# Mutating a minibinder against Arabidopsis At1g08985

The target is the B3 domain-containing protein At1g08985 from Arabidopsis thaliana.

Target sequence: MDPNMMIVKTLSETDCSHDNKLILPRDKVENIVRSTGVPVPRMGIQVEILDNTNSYWVNLRQSQRGYFIGRGWGELRDARNLKAGDVIKLYWQNTKFIFSM

Starting binder sequence: SLPHRGPYREIWAEESPELLRLYEEVGKRDPEALRQYKAAAAAGLAAVEAGSRAGIVDYLATALEILEDSSDPLKEDVEDAAYRMYYRVMAV

Here is the predicted structure of the unmutated complex.
């Protein structure tokens, strides 16, 4: 397991609330971008998050304030009943994130 | 038949009215968002007229970014409309 491909996030109140977006640490996403060459344009890219057998297609975007997952985050959050303070892991493998807690 | 007006002009004519309609509804709650969108849309139309894919994409990205931190109930509808136009533009 390559630590440069791992994002570990303690969920904030905002990640679990009305904005329906997951803020990602810039440095961790940039490790993935640097290592893989996968671009993240302003319109973002469609990315699969795989939670065991459940697949969630999300949009990974970059803004002036950093990287985030917008569309699709809410479905995973709700399916897993995620709360602020929960720690999640997203491991980049090939073209997708592997989700764990 | 009439001369082809270019694929970007056709996409704009077909897709931009829904984005404007959505942003006008957003504007009832957030007039600044509508003002920002209208400025972006003027630049987007100029990019369409210039045949500039990059300019059209900049406009669409701006349309998403205006509502990035918003909880407006139409945010996802705006995103859907913007991505519909984007995918058509990128397919040209």
């Amino acid at each position: 397991m390559d630590p440069n491909m791992m994002i570990v996030k303690t969920l904030s109140e905002t990640d679990c609330s009305h904005d329906n977006k997951l803020i990602l640490p810039r440095d961790k996403v940039e490790n993935i971008v640097r290592s893989t060459g996968v671009p993240v344009p302003r319109m973002g890219i469609q990315v699969e998050i795989l939670d065991n057998t459940n697949s969630y297609w999300v949009n990974l975007r970059q803004s002036q304030r950093g990287y985030f997952i917008g569309r699709g985050w809410g479905e995973l959050r709700d399916a897993r009943n995620l709360k602020a303070g929960d720690v999640i892991k997203l491991y980049w493998q090939n073209t997708k994130f592997i989700f764990s807690m | 038949s009439l001369p082809h007006r270019g694929p970007y002009r056709e996409i704009w004519a077909e897709e931009s009215p829904e984005l404007l309609r959505l942003y006008e509804e957003v504007g009832k709650r957030d007039p600044e968002a509508l003002r920002q969108y209208k400025a972006a849309a003027a630049a987007g139309l100029a990019a369409v007229e210039a045949g500039s894919r990059a300019g059209i994409v900049d406009y669409l990205a701006t349309a998403l970014e205006i509502l990035e931190d918003s909880s407006d109930p139409l945010k996802e509808d705006v995103e859907d409309a913007a991505y519909r136009m984007y995918y058509r533009v990128m397919a040209v």

All structures and binding outcomes here are computational predictions, and none comes from an experiment.

## 1. Asp58Lys

What does Asp58Lys, a charge reversal in the binder's third helix, do?

It is predicted to be neutral, so the starting design remains the baseline, the best design so far. Asp58 forms a salt bridge with target Arg42, whereas lysine only grazes that residue, suggesting that this bridge is dispensable.

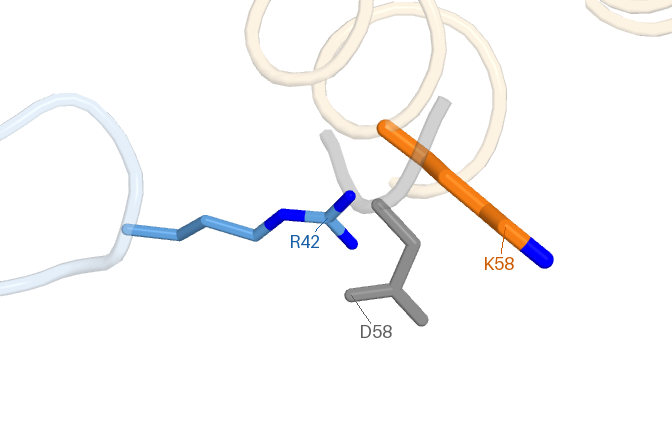
Asp58Lys beside target Arg42, with the old side chain gray, the new one orange and target residues blue. These views use one predicted model apiece and draw its polar contacts as dashes; the description keeps to bonds found in a majority of the models.

## 2. Tyr83Asn

How does Tyr83Asn, which removes a ring from the binder's fourth helix, fare?

The modelled interface is about as good as before, and the baseline stays. Tyrosine rests against target Met43 and hydrogen-bonds to its backbone and to target Asn59. Asparagine merely brushes Met43, so those interactions appear nonessential.

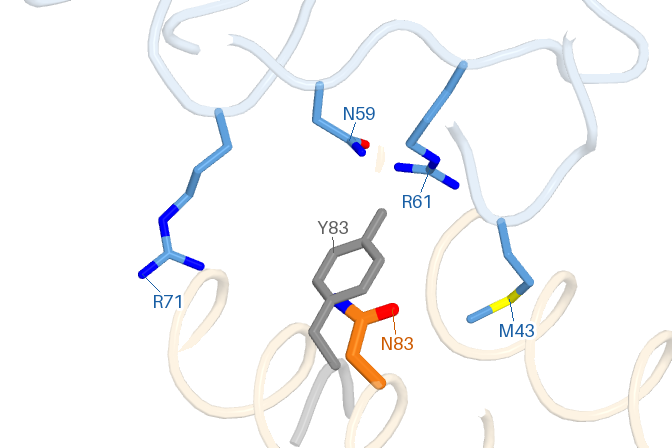
Tyr83Asn with target Met43, Asn59, Arg61 and Arg71.

## 3. Glu24Arg

What follows from Glu24Arg in the binder's first helix?

The mutation is expected neither to help nor to hurt, and is not kept. Neither side chain makes lasting contact with the target, which may explain why either charge is tolerated.

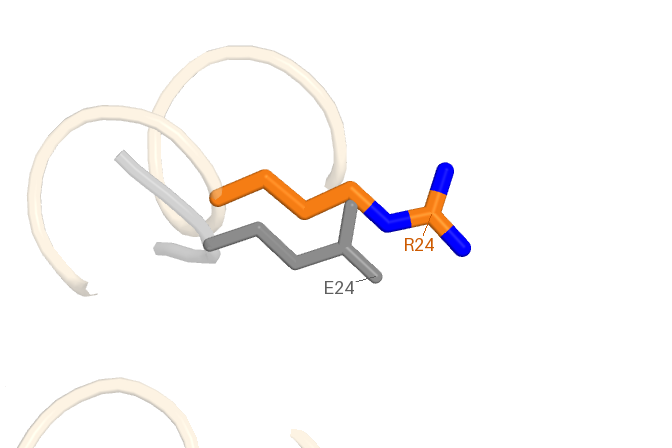
Glu24Arg, with no target residue close enough to draw.

## 4. Thr62Asp

How does the binder respond to Thr62Asp in its third helix?

The modelled interface improves, and this mutant becomes the baseline. Threonine's hydrogen bond to target Arg42 gives way to a salt bridge. A negative carboxylate probably complements the positive arginine better than an uncharged hydroxyl does.

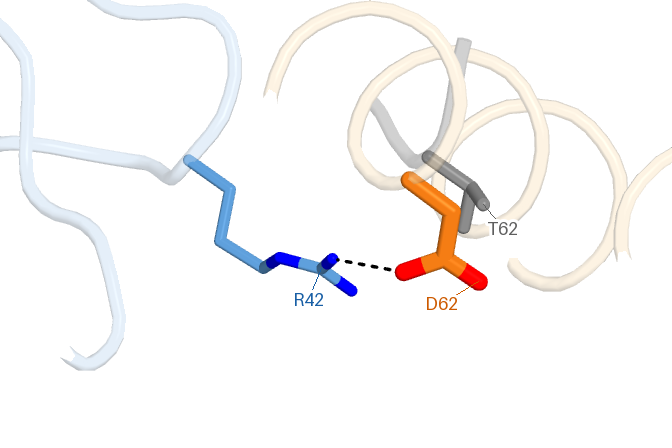
Thr62Asp beside target Arg42.

## 5. Glu65Gln

What happens when Glu65Gln swaps an acid for an amide in the same helix?

The change is predicted to be deleterious and is discarded. The salt bridge to target Arg42 becomes a hydrogen bond, while binder Glu68 and Asp69 lose bridges to target Lys21 and Arg65, respectively. Since glutamine is similar in size, the missing charge is the likely cause.

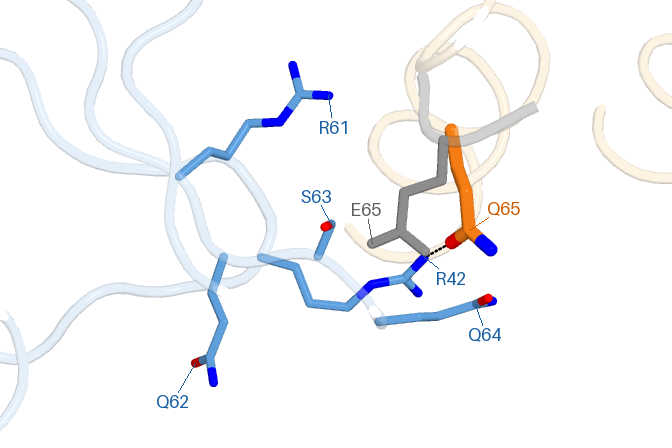
Glu65Gln with target Arg42, Arg61, Gln62, Ser63 and Gln64.

## 6. Ala13Arg

What is the effect of Ala13Arg in the binder's first helix?

Its predicted effect is neutral, leaving the baseline in place. Neither residue engages the target steadily. A salt bridge appears elsewhere, between binder Glu76 and target Arg71, without evident benefit.

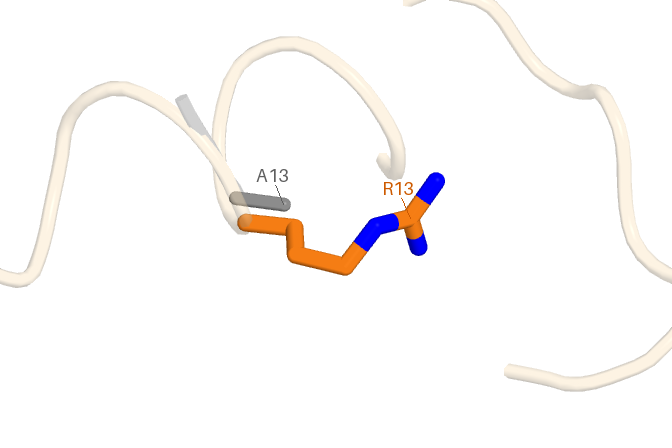
Ala13Arg, with no target residue near enough to show.

## 7. Ala41Ser

How does Ala41Ser, which adds a hydroxyl to the binder's second helix, turn out?

The modelled interface holds level, and alanine is retained. Neither side chain has a stable partner on the target, and contacts elsewhere are unchanged.

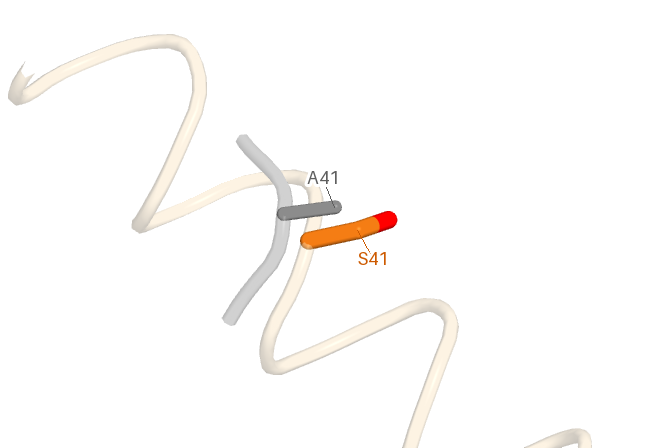
Ala41Ser, with no target residue within drawing range.

## 8. Glu68Met

What comes of Glu68Met in the loop after the binder's third helix?

This mutation is predicted to be neutral and is left behind. Salt bridges to target Lys21 and Arg65 disappear, along with a hydrogen bond to target Ser63. Methionine lies against the target's Lys21, Arg65 and Phe68, so nonpolar packing may compensate.

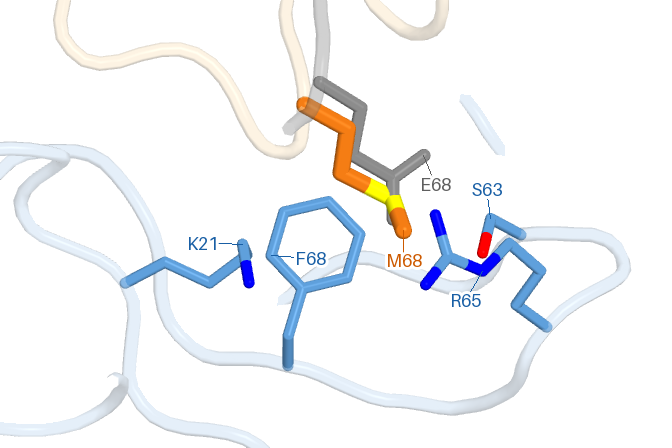
Glu68Met among target Lys21, Ser63, Arg65 and Phe68.

## 9. Glu79Asp

What does Glu79Asp, which shortens an acid in the binder's fourth helix, do?

It is expected to hurt, so glutamate stays. Both acids form a salt bridge with target Arg71, and the mutant even gains hydrogen bonds elsewhere. The contacts do not explain the result.

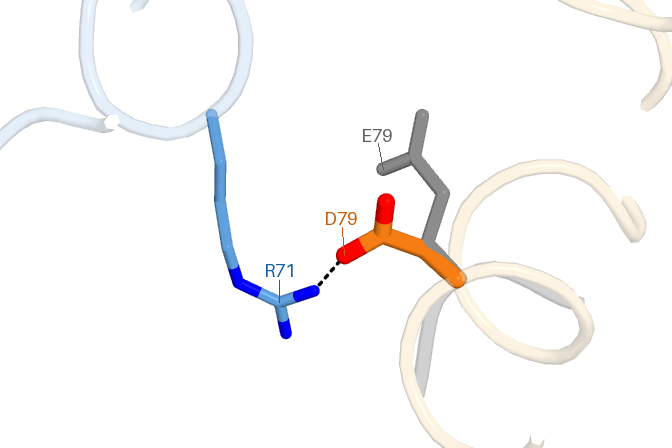
Glu79Asp beside target Arg71.

## 10. Val57Lys

How does Val57Lys in the binder's third helix compare with the baseline?

The modelled interface probably deteriorates, and the mutation is not adopted. Valine and lysine both only skim target Met43, so the contacts offer no clear reason.

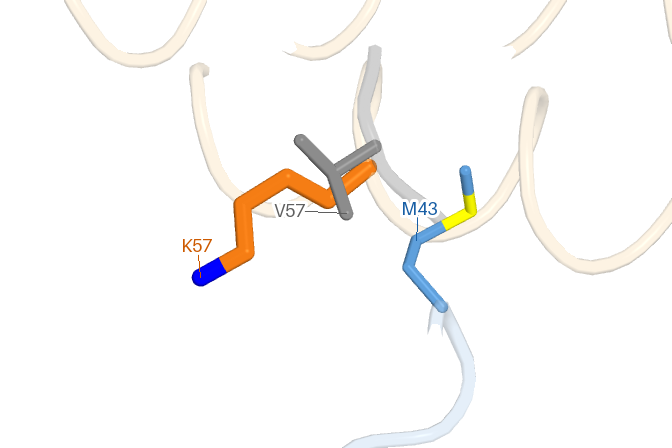
Val57Lys near target Met43.

## 11. Tyr83Leu

What happens when Tyr83Leu puts an aliphatic side chain in the binder's fourth helix?

The mutation is predicted to be beneficial and joins Thr62Asp in the baseline. Leucine gives up tyrosine's hydrogen bonds and its contact with target Met43, settling against target Asn59 instead.

Nearby, binder Glu76 gains contact with target Asn20 and a salt bridge to target Arg71, against which binder Asp80 now also packs. The smaller nonpolar residue may let this helix sit more snugly.

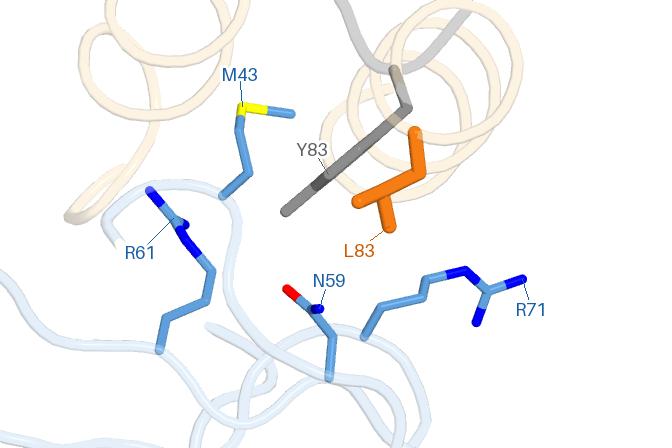
Tyr83Leu with target Met43, Asn59, Arg61 and Arg71.

## 12. Glu76Asn

What results from Glu76Asn, which removes a charge from the same helix?

A neutral effect is predicted, and the baseline stands. Asparagine still leans on target Arg71 but loses the salt bridge and the contact with target Asn20. Relief of repulsion from target Glu75, or new contacts between binder Glu79 and target Arg71, may offset the loss.

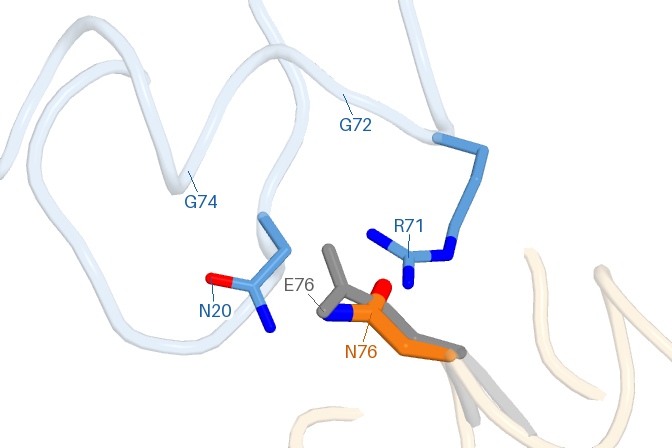
Glu76Asn with target Asn20, Arg71, Gly72 and Gly74.

## 13. Asp80Tyr

How does the binder fare with Asp80Tyr in its fourth helix?

The modelled interface deteriorates sharply, and the mutant is dropped. Tyrosine keeps contact with target Arg71 but cannot replace aspartate's salt bridge. Binder Glu76 also loses its bridge and packing there, suggesting that this arginine favors an acidic partner over a bulky ring.

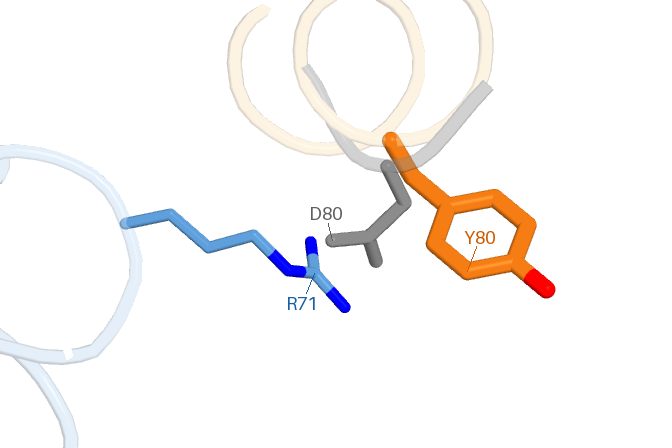
Asp80Tyr beside target Arg71.

## 14. Leu83Asn

What does Leu83Asn, a polar replacement of similar size in that helix, bring?

It is expected to hurt, so leucine remains. Packing against target Asn59 is lost, asparagine hardly reaches target Met43, and binder Lys75 and Glu76 lose contacts with target Asp19 and Asn20, respectively. With asparagine roughly matching tyrosine in mutant 2, leucine's advantage seems to require nonpolar character as well as modest size.

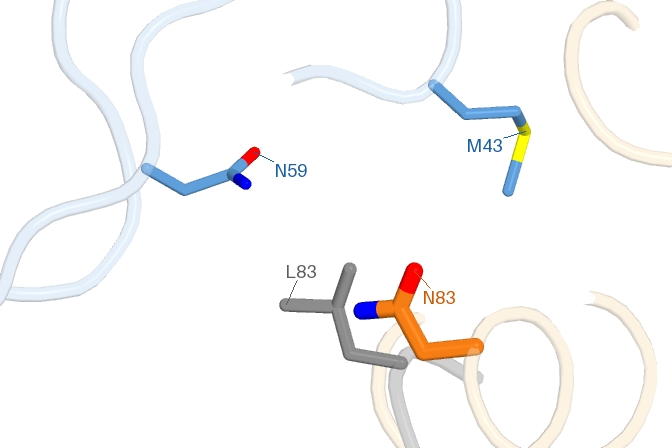
Leu83Asn with target Met43 and Asn59.

## 15. Glu79Asp

How does Glu79Asp turn out in a binder that now carries Leu83?

Here it is predicted to be neutral, and the baseline is unchanged. Glutamate now only grazes target Arg61 and Arg71, and aspartate grazes just the latter. The position is less engaged than in mutant 9, which may be why its length matters less.

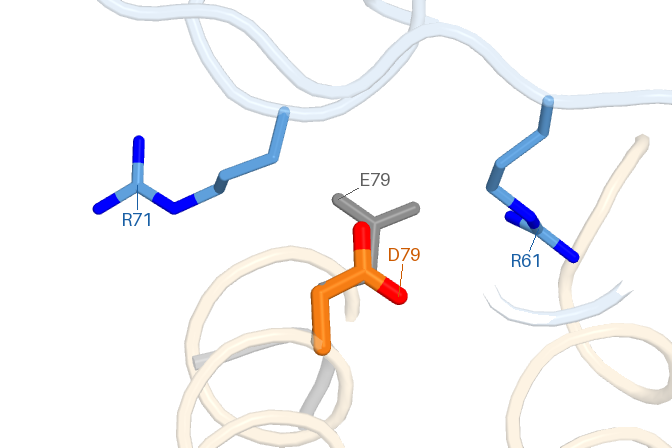
Glu79Asp near target Arg61 and Arg71.

## 16. Ala82Val

What is the effect of Ala82Val, which adds branching in the binder's fourth helix?

The modelled interface deteriorates, so alanine is kept. Both residues make only glancing contact with target Met43, leaving the outcome unexplained by contacts. Valine's lower helix propensity is one possible cause.

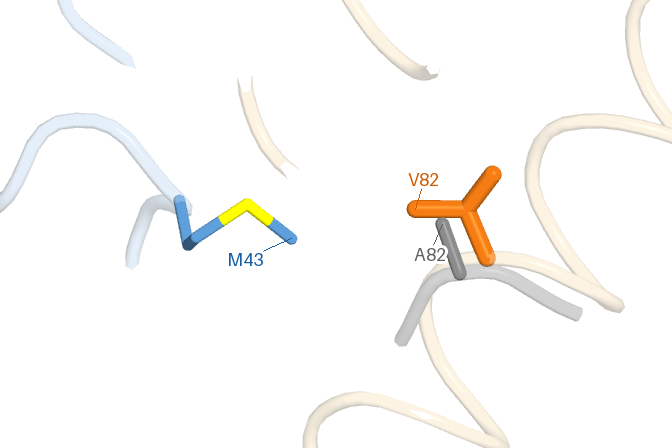
Ala82Val near target Met43.

## 17. Glu76Ser

What follows when Glu76Ser places a small polar residue in the same helix?

This mutation is predicted to be deleterious and is set aside. Serine still touches target Arg71 but loses the salt bridge and the contact with target Asn20. Asparagine loses these too yet is tolerated, so serine's smaller size may matter more than charge alone.

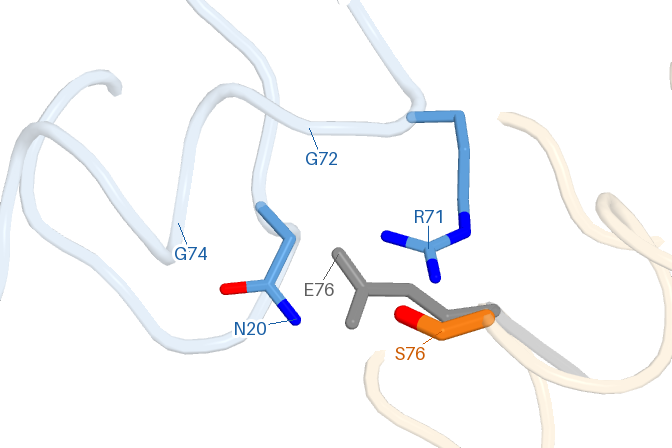
Glu76Ser with target Asn20, Arg71, Gly72 and Gly74.

## 18. Ser70Lys

How does Ser70Lys, in the loop before the binder's fourth helix, fare?

Neither help nor harm is expected, and serine stays. Both side chains scarcely reach target His18 and Asp19, and packing shifts elsewhere have little apparent net effect.

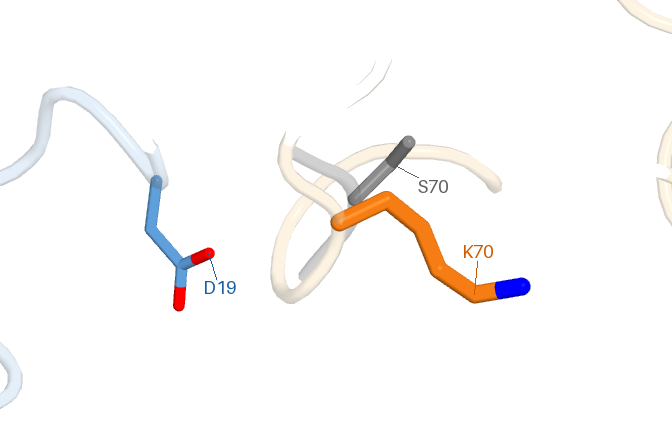
Ser70Lys near target Asp19.

## 19. Pro17Arg

What comes of Pro17Arg in the binder's first helix?

The modelled interface improves slightly, and the mutation enters the baseline. Neither residue contacts the target consistently, so any benefit is presumably indirect, perhaps through a change in the helix once proline is gone.

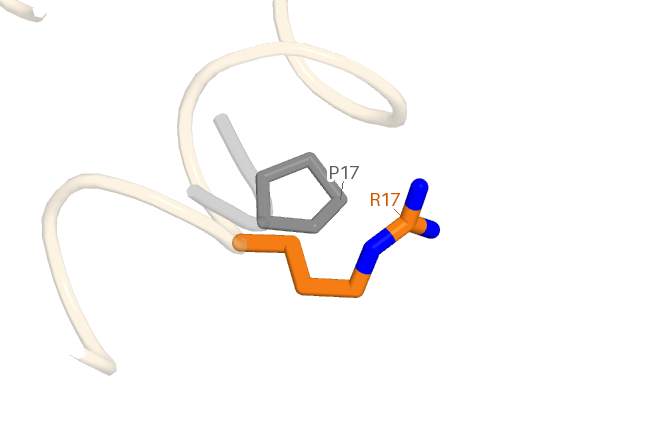
Pro17Arg, with no target residue close enough to appear.

## What the target wants from a binder

The best design combines Pro17Arg, Thr62Asp and Tyr83Leu. Its interface is modelled with confidence and is predicted to be far better than the starting one.

Final binder sequence: SLPHRGPYREIWAEESRELLRLYEEVGKRDPEALRQYKAAAAAGLAAVEAGSRAGIVDYLADALEILEDSSDPLKEDVEDAALRMYYRVMAV

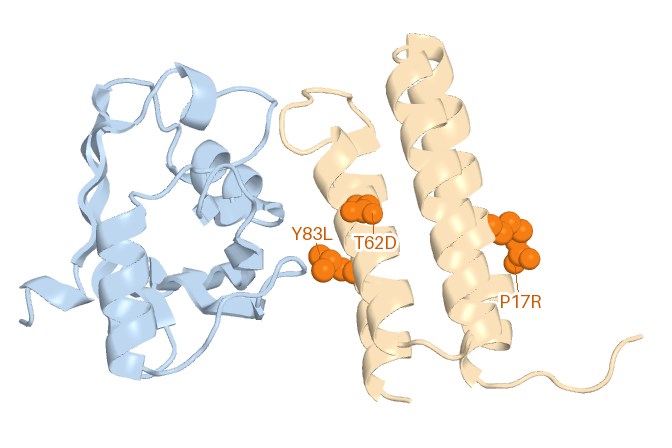
The final complex, with the target pale blue, the binder pale orange and the mutated side chains as orange spheres.

The predictions favor acids facing the target's basic residues: binder Asp62 and Glu65 at target Arg42, and especially binder Asp80 at target Arg71. Binder Glu76 also pairs with that arginine, though asparagine can substitute. The binder's loop acids Glu68 and Asp69 meet the target's Lys21 and Arg65 patch, but not every bridge is essential, since position 68 accepts methionine, just as position 58 accepts lysine.

The favored model also relies on packing. Binder Leu60, Ala61, Leu64 and Tyr86 surround target Met43, while at binder position 83, against target Asn59, medium-sized, nonpolar leucine is preferred to tyrosine or asparagine.

In the binder, the predictions argue against neutralizing Glu65, replacing Asp80 with tyrosine, and placing serine at 76, valine at 82 or, probably, lysine at 57. Shortening Glu79 is neutral at best, and shows that a mutation's predicted effect can depend on the design that carries it.